# Nanobody design against a DnaB-like N-terminal domain protein

The target was a DNA helicase DnaB-like N-terminal domain-containing protein from an Acidobacteriota bacterium.

Target sequence: MDEAERHLSTAEMERSLLAALCASALDPQTHAEILERLAVHTYANPDHKVIFGALLKMPRASAQHIRETLSARLTLLGFPDIDVEPIFELAPPSPERIRTLLHQLSR

Starting nanobody, numbered sequentially along the chain: EVQLAESGGGLVEPGGSLRLSCAASGRIDDIAGMGWGRQAPGKQRELVATIFVNGIIIYVDSVKGRFTISRDNAKNTVYLQMNSLKPEDTAVYYCNALTFSDLLPFERSWGQGTQVTVSS

Modelled complex:
Amino acid sequence: MDEAERHLSTAEMERSLLAALCASALDPQTHAEILERLAVHTYANPDHKVIFGALLKMPRASAQHIRETLSARLTLLGFPDIDVEPIFELAPPSPERIRTLLHQLSR
Amino acid sequence: EVQLAESGGGLVEPGGSLRLSCAASGRIDDIAGMGWGRQAPGKQRELVATIFVNGIIIYVDSVKGRFTISRDNAKNTVYLQMNSLKPEDTAVYYCNALTFSDLLPFERSWGQGTQVTVSS
Repeated sequence: MDEAERHLSTAEMERSLLAALCASALDPQTHAEILERLAVHTYANPDHKVIFGALLKMPRASAQHIRETLSARLTLLGFPDIDVEPIFELAPPSPERIRTLLHQLSR
Repeated sequence: EVQLAESGGGLVEPGGSLRLSCAASGRIDDIAGMGWGRQAPGKQRELVATIFVNGIIIYVDSVKGRFTISRDNAKNTVYLQMNSLKPEDTAVYYCNALTFSDLLPFERSWGQGTQVTVSS
């Protein structure tokens, strides 16, 4: 497969929405819609469910604060081996892309 | 297991106000959000308002600007202030709690409901 051509799996869609939750520029309505969708979602990657749970319980915070504290929070929850770097390596999706991802996961 | 106890429903004229309360007890540490749904006769239950533990709030469009959800963390209680009530708001209102943790199945727990009737 050409390096420039990729198919998004359910796990990749989960990762992209988690990256959006970690970004600092998300408007409150879109933030709430992501939370509602991911709360009812059946996760393809079980680490993503745990990461979502940690994010859902964090105060709304800057991207830098989330990056600095997320791994420690996961360790306190009993998951010291979850690697959060794939979330932070991904550029946050645009608002239009978020709408598409939310629709695709609702199917 | 989370138990939810609603109160505050009643009969009110159009334009009036009511305040609903819902106290949560039991396994409250796993609560990630609380809120309200409603079910009018012959209709599906709909979510009305949710407040997440991170402070984010969402409302259904039909109540924006009229209803306000708030939370008292010390009492594990959420409130729904309903102003400018319309006959279309007539429904049984159900408190709900969204529980989410690594050790528990995801679930939304519902209270027994409280009747709100808006009638001239």

All structures were computed, and every binding outcome was inferred from them rather than measured.

## 1. I56L

The first variant replaced I56, in the binder's CDR2, with its isomer leucine. The starting design had no reliably modelled placement on the target, so I56 had no assignable partners. Under I56L, interaction with the target was predicted to be essentially unaffected. The placement stayed uncertain, and the starting design remained the incumbent.

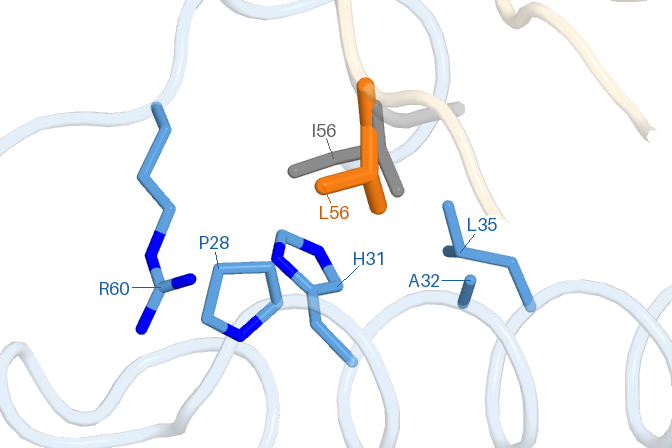
I56L near target P28, H31, A32, L35 and R60, with the old side chain gray, the new one orange and target residues blue. In every panel, a dashed line is a polar contact in that particular model; the text follows the consensus of the predictions, so the two can differ.

## 2. R108T

Binder R108, in CDR3 and likewise without known partners, became a short, uncharged threonine. Against the incumbent, this variant was predicted to bind more weakly and was dropped. The long, positive side chain may have been useful, but with neither design reliably docked, contacts could not explain the loss.

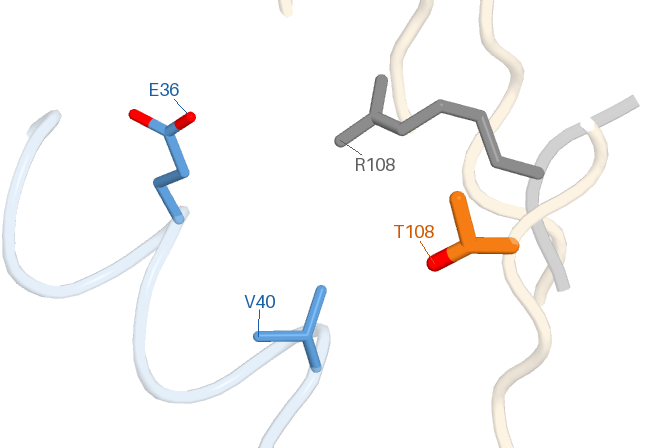
R108T with target E36 and V40.

## 3. D30T

In the binder's CDR1, acidic D30, whose contacts were also unknown, became threonine. For predicted binding, D30T was about inconsequential. Removing the charge did not settle the nanobody on the target, and aspartate stayed.

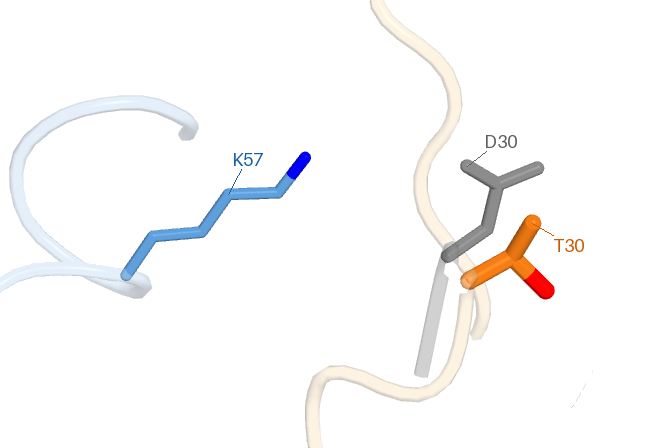
D30T with target K57.

## 4. I56E and S101T

This variant put a negative charge at binder I56 and added a methyl group at S101 in CDR3. Neither original residue had established contacts. The pair's computed effect on binding was roughly neutral. No dependable complex emerged, and neither replacement was kept.

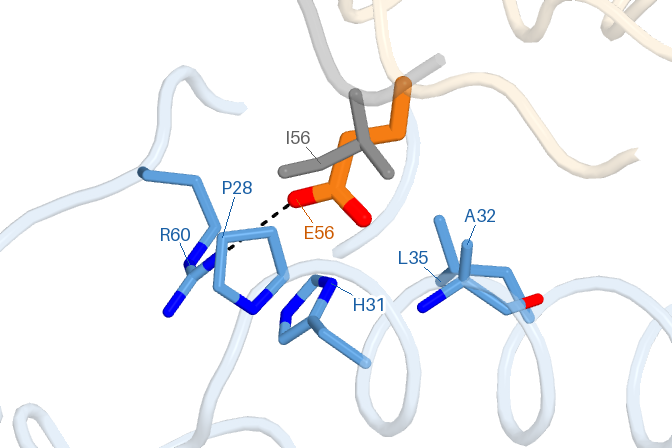
I56E with target P28, H31, A32, L35 and R60.

## 5. I56R and I58H

Binder I56 and I58, both in CDR2 and still without defined partners, became arginine and histidine. Under this variant, interaction with the target was predicted to be disfavoured, and the incumbent stood. Losing hydrophobic surface from the loop could have mattered, but the docking remained uncertain and the replacements could not be judged separately.

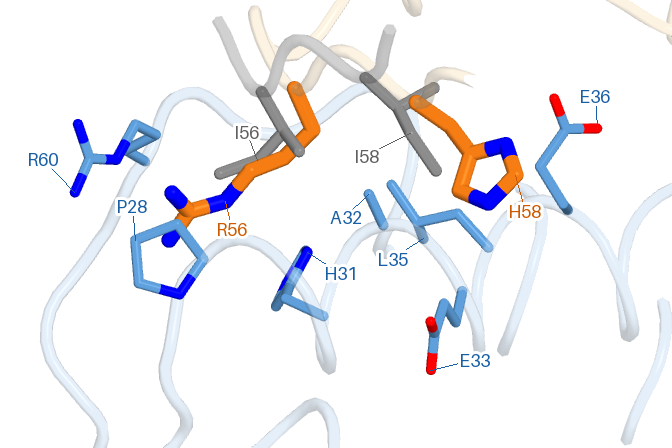
I56R and I58H with target P28, H31, A32, E33, L35, E36 and R60.

## 6. I56P

Binder I56, still with no assignable contacts, was replaced with proline. Compared with the incumbent, the variant was predicted to bind more tightly, and it took over.

The nanobody now had a credible placement, with P56 resting against H31, A32 and L35 on a target helix. Proline restricts the backbone and offers a compact nonpolar ring. It may have shaped CDR2 to fit this patch in a way that isoleucine and leucine had not.

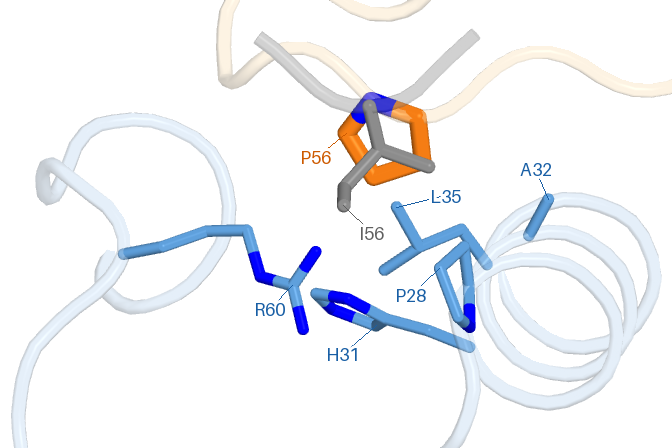
I56P with target P28, H31, A32, L35 and R60.

## 7. D29Y and F52V

Binder D29, in CDR1, became tyrosine, and binder F52, in CDR2, became valine. The backbone of D29 had hydrogen-bonded to target K57, while the F52 ring had lain against target L35 and E36. For predicted binding, the pair was very harmful and was discarded.

The model no longer settled on a placement. Valine probably could not cover the helix surface as the ring had, though the tyrosine might also have contributed.

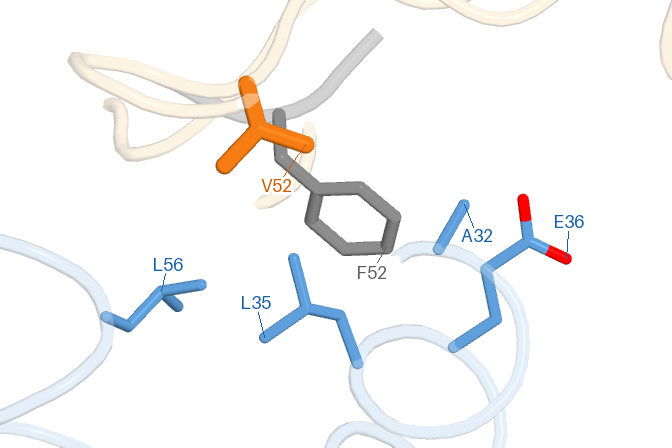
F52V with target A32, L35, E36 and L56.

## 8. D30F and F52E

Binder D30, which only grazed target K57, became phenylalanine, while binder F52, against target L35 and E36, became glutamate. The computed effect on binding was strongly negative, and the incumbent stayed.

No trustworthy interface remained. A carboxylate would plausibly be unwelcome beside the target's nonpolar L35 and acidic E36, but this variant could not separate that from the CDR1 change.

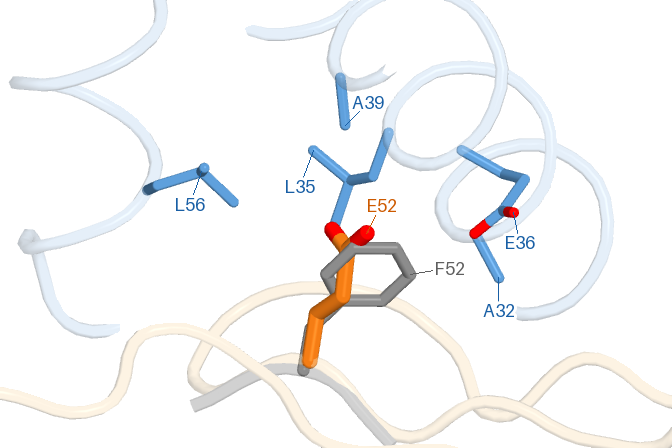
F52E, with the variant laid onto the earlier design's pose, beside target A32, L35, E36, A39 and L56.

## 9. F52I and L98T

Isoleucine replaced binder F52, and threonine replaced L98 in CDR3. The old residues had covered neighbouring parts of the target, F52 at L35 and E36 and L98 at A39. Under this variant, interaction was predicted to be heavily disfavoured, so it was set aside.

The docking became unreliable. Both replacements shrank a hydrophobic side chain, which likely thinned the contact along that stretch, although their shares were unknown.

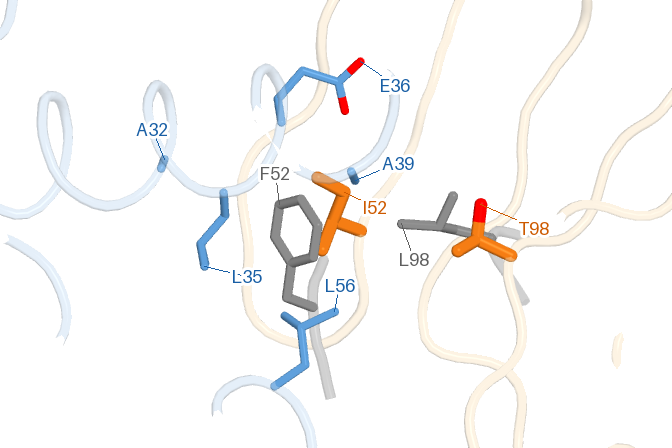
F52I and L98T with target A32, L35, E36, A39 and L56.

## 10. P56N and I57V

Binder P56, which sat against target H31, A32 and L35, became asparagine. Its neighbour I57, which just brushed target Q29 and A32, became valine. Relative to the incumbent, the variant was expected to bind more weakly and was not kept.

Its placement was uncertain. Because I57 had made so little contact, trading the proline ring for a flexible polar residue was the likelier cause, though this was not tested alone.

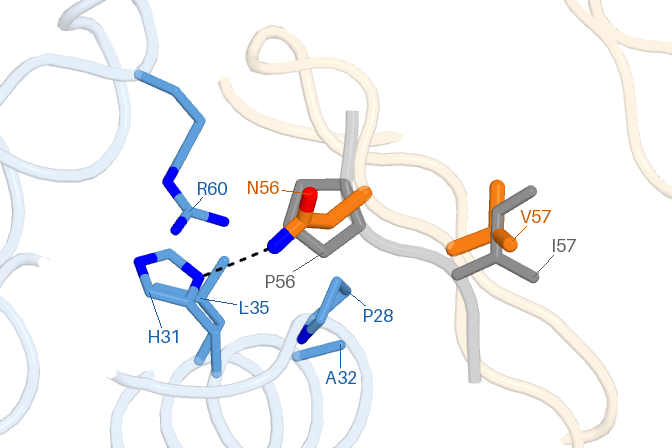
P56N and I57V with target P28, H31, A32, L35 and R60.

## 11. F52V

Here valine was the only replacement, removing the binder's F52 ring from target L35 and E36. For predicted binding, F52V was severely harmful and was rejected.

The defined interface disappeared, so this replacement could produce a large loss without D29Y. A small, branched side chain presumably fell short of the helix.

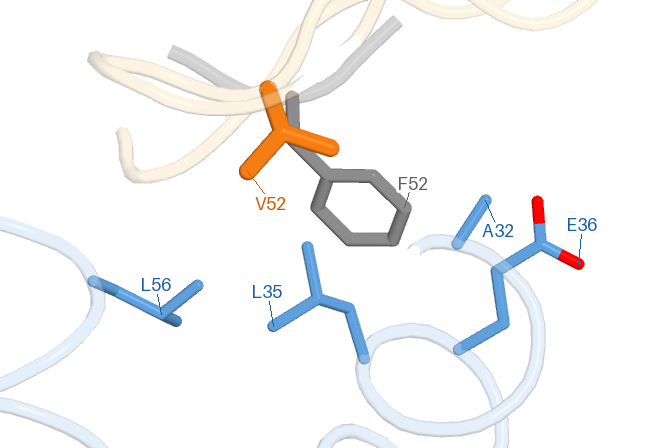
F52V with target A32, L35, E36 and L56.

## 12. F52L

Binder F52, against target L35 and E36, next became leucine, which is nonpolar and longer than valine. The modelled effect on binding was sharply negative, and phenylalanine stayed.

Again the nanobody could not be placed reliably. Hydrophobicity alone seemed insufficient, suggesting that the ring's size or flat face mattered.

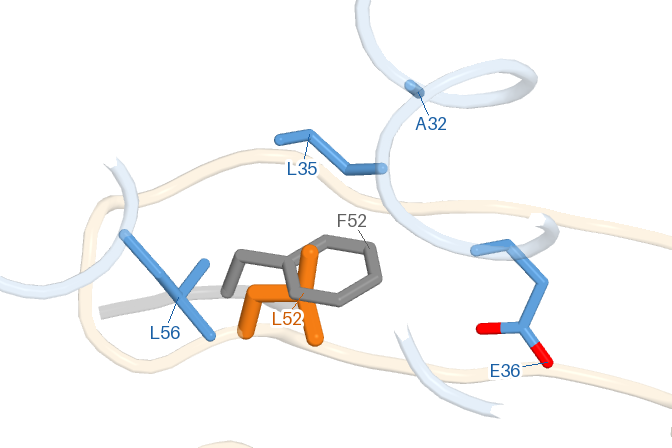
F52L with target A32, L35, E36 and L56.

## 13. L98K and F100L

In the binder's CDR3, L98 became lysine and F100 became leucine. They had rested on target A39 and G53, respectively. Under this variant, interaction with the target was predicted to be strongly disfavoured, and neither replacement was retained.

The complex lost its definition. Alanine and glycine leave shallow surfaces that bulky nonpolar side chains can cover closely. Adding a charge over the first or shrinking the cover over the second could each have been responsible.

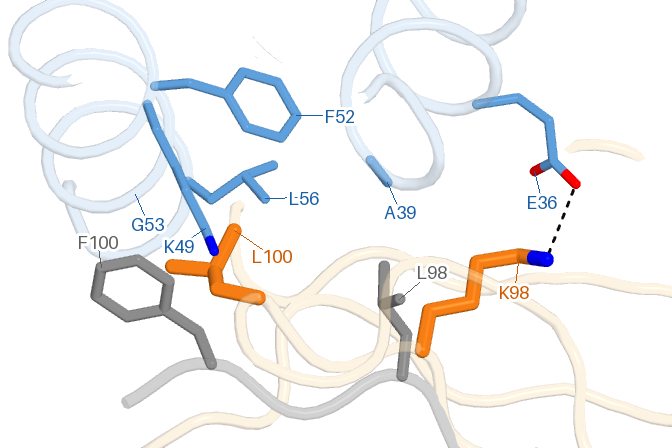
F100L and L98K with target E36, A39, K49, F52, G53 and L56.

## 14. F52E

Glutamate alone replaced binder F52 at its contact with target L35 and E36. Set against the incumbent, the variant was predicted to bind far more weakly and was dropped.

No dependable placement survived, showing that D30F was not needed for a large loss. Charge repulsion from target E36 was plausible, but nonpolar replacements had also fared badly, so the missing ring was the simpler explanation.

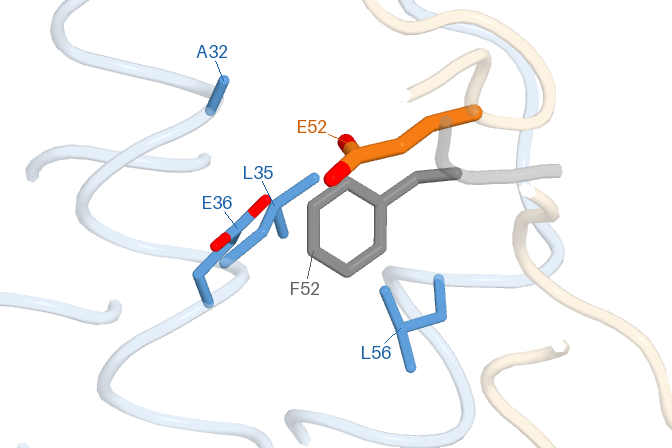
F52E with target A32, L35, E36 and L56.

## 15. P56Y and D102L

Binder P56, against target H31, A32 and L35, became tyrosine. In CDR3, D102, which had only skimmed target L77 and F79, became leucine. For predicted binding, the pair was highly beneficial, and this variant became the incumbent.

Y56 kept the proline's partners and also reached target P28 and R60. L102 settled against target K49, V50 and F79. Elsewhere, binder F52 gained target A32, and binder V53 and N54 met target L56, while binder F106 lost contact with target F52 and L56.

The larger ring probably covered more of the CDR2 patch, so proline's rigidity was apparently not essential. Leucine likely suited the nonpolar V50 and F79 better than aspartate had. Because the replacements came together, neither could take sole credit.

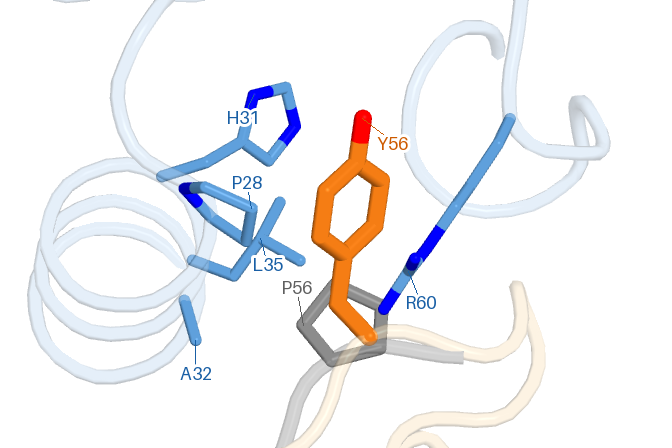
P56Y with target P28, H31, A32, L35 and R60.

## 16. I57L

Binder I57, in marginal contact with target P28 and A32, became leucine. The computed effect on binding was about neutral, and isoleucine stayed.

L57 only brushed target P28, Q29 and A32, and binder N54 lost its contact with target L56. Position 57 seemed too peripheral for a change of branching to matter much.

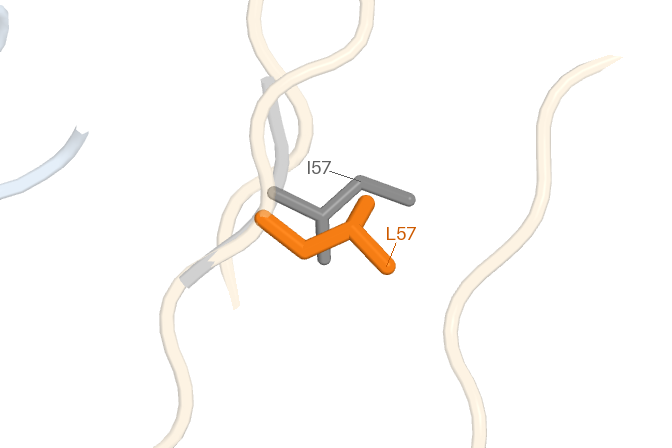
I57L, with no target residue close enough to be drawn.

## 17. F106P

Binder F106, a CDR3 residue lying against target V40, became proline. Under F106P, interaction with the target was predicted to be favoured, and the variant became the incumbent.

P106 touched the same V40, so the contacts did not explain the gain. Proline may have steadied the loop while preserving a small nonpolar contact where a large ring was no longer needed.

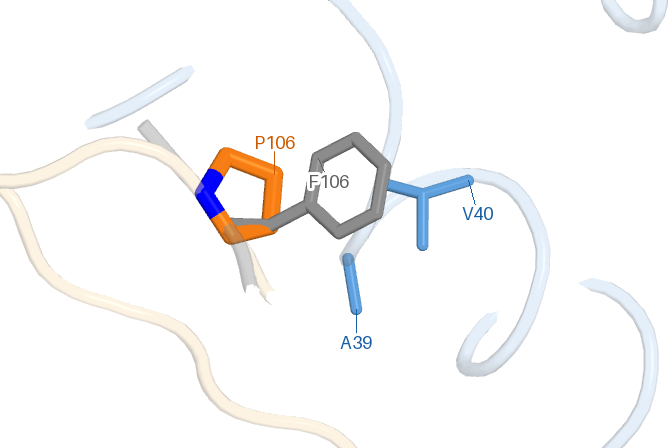
F106P with target A39 and V40.

## 18. F52L

Leucine replaced binder F52 in the updated background, where the ring contacted target A32, L35 and E36. Versus the incumbent, the variant was predicted to bind more weakly and was not kept.

This time the complex stayed well defined. L52 retained target A32 and L35 but lost E36. New hydrogen bonds, from binder N54 to the backbone of target L56 and from the backbone of binder L102 to target K49, did not compensate. The broader interface probably cushioned the loss compared with variant 12, but the ring was still preferred.

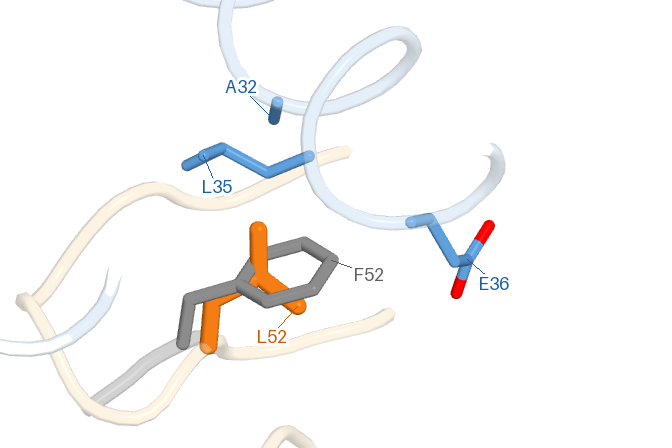
F52L with target A32, L35 and E36.

## The best design and what the target favoured

The best design was variant 17, carrying I56Y, D102L and F106P relative to the start. It had a confidently modelled interface and was predicted to bind far better than the starting nanobody.

Final sequence: EVQLAESGGGLVEPGGSLRLSCAASGRIDDIAGMGWGRQAPGKQRELVATIFVNGYIIYVDSVKGRFTISRDNAKNTVYLQMNSLKPEDTAVYYCNALTFSLLLPPERSWGQGTQVTVSS

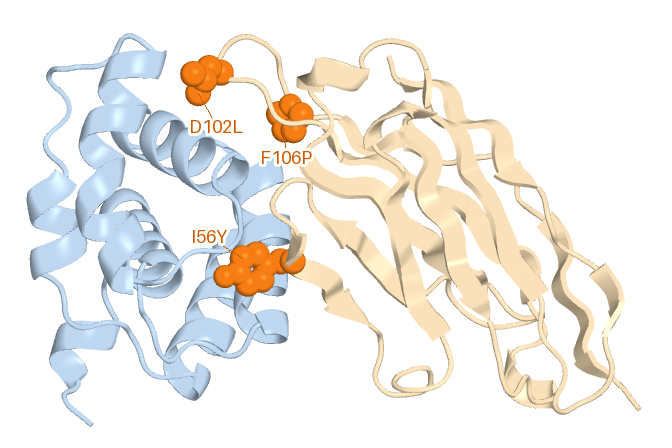
The whole final complex, with the target pale blue, the binder pale orange and side chains that differ from the start as orange spheres.

The predictions favoured broad, largely nonpolar coverage of the target's helices. In CDR2, the clearest preference was for phenylalanine at binder position 52, over target A32, L35 and E36. The best design paired it with Y56, spanning target P28 to L35 and reaching R60, and I58, against target Q29, A32 and E33. Binder A32, V53 and N54 gathered around target L56.

In CDR3, the favoured design placed L98 over target A39 and V40, and F100 across target A39, K49, F52, G53 and L56. Nonpolar L102 met target K49, V50 and F79, and compact P106 sat on target V40. Support for L98, F100, L102, Y56 and I58 came from paired replacements, so their individual importance was less certain.

Polar contacts completed the modelled interface. Binder R108 formed a salt bridge with target E36, a possible reason for the earlier loss with R108T. The backbone of binder Y59 and framework residue K64 hydrogen-bonded to target Q29, and the backbone of binder S101 to target K49.

Above all, the predictions argued against swapping binder F52 for an aliphatic or acidic residue. They also disfavoured removing the arginine at 108 and, more tentatively, making positions 58 or 98 polar or shrinking F100.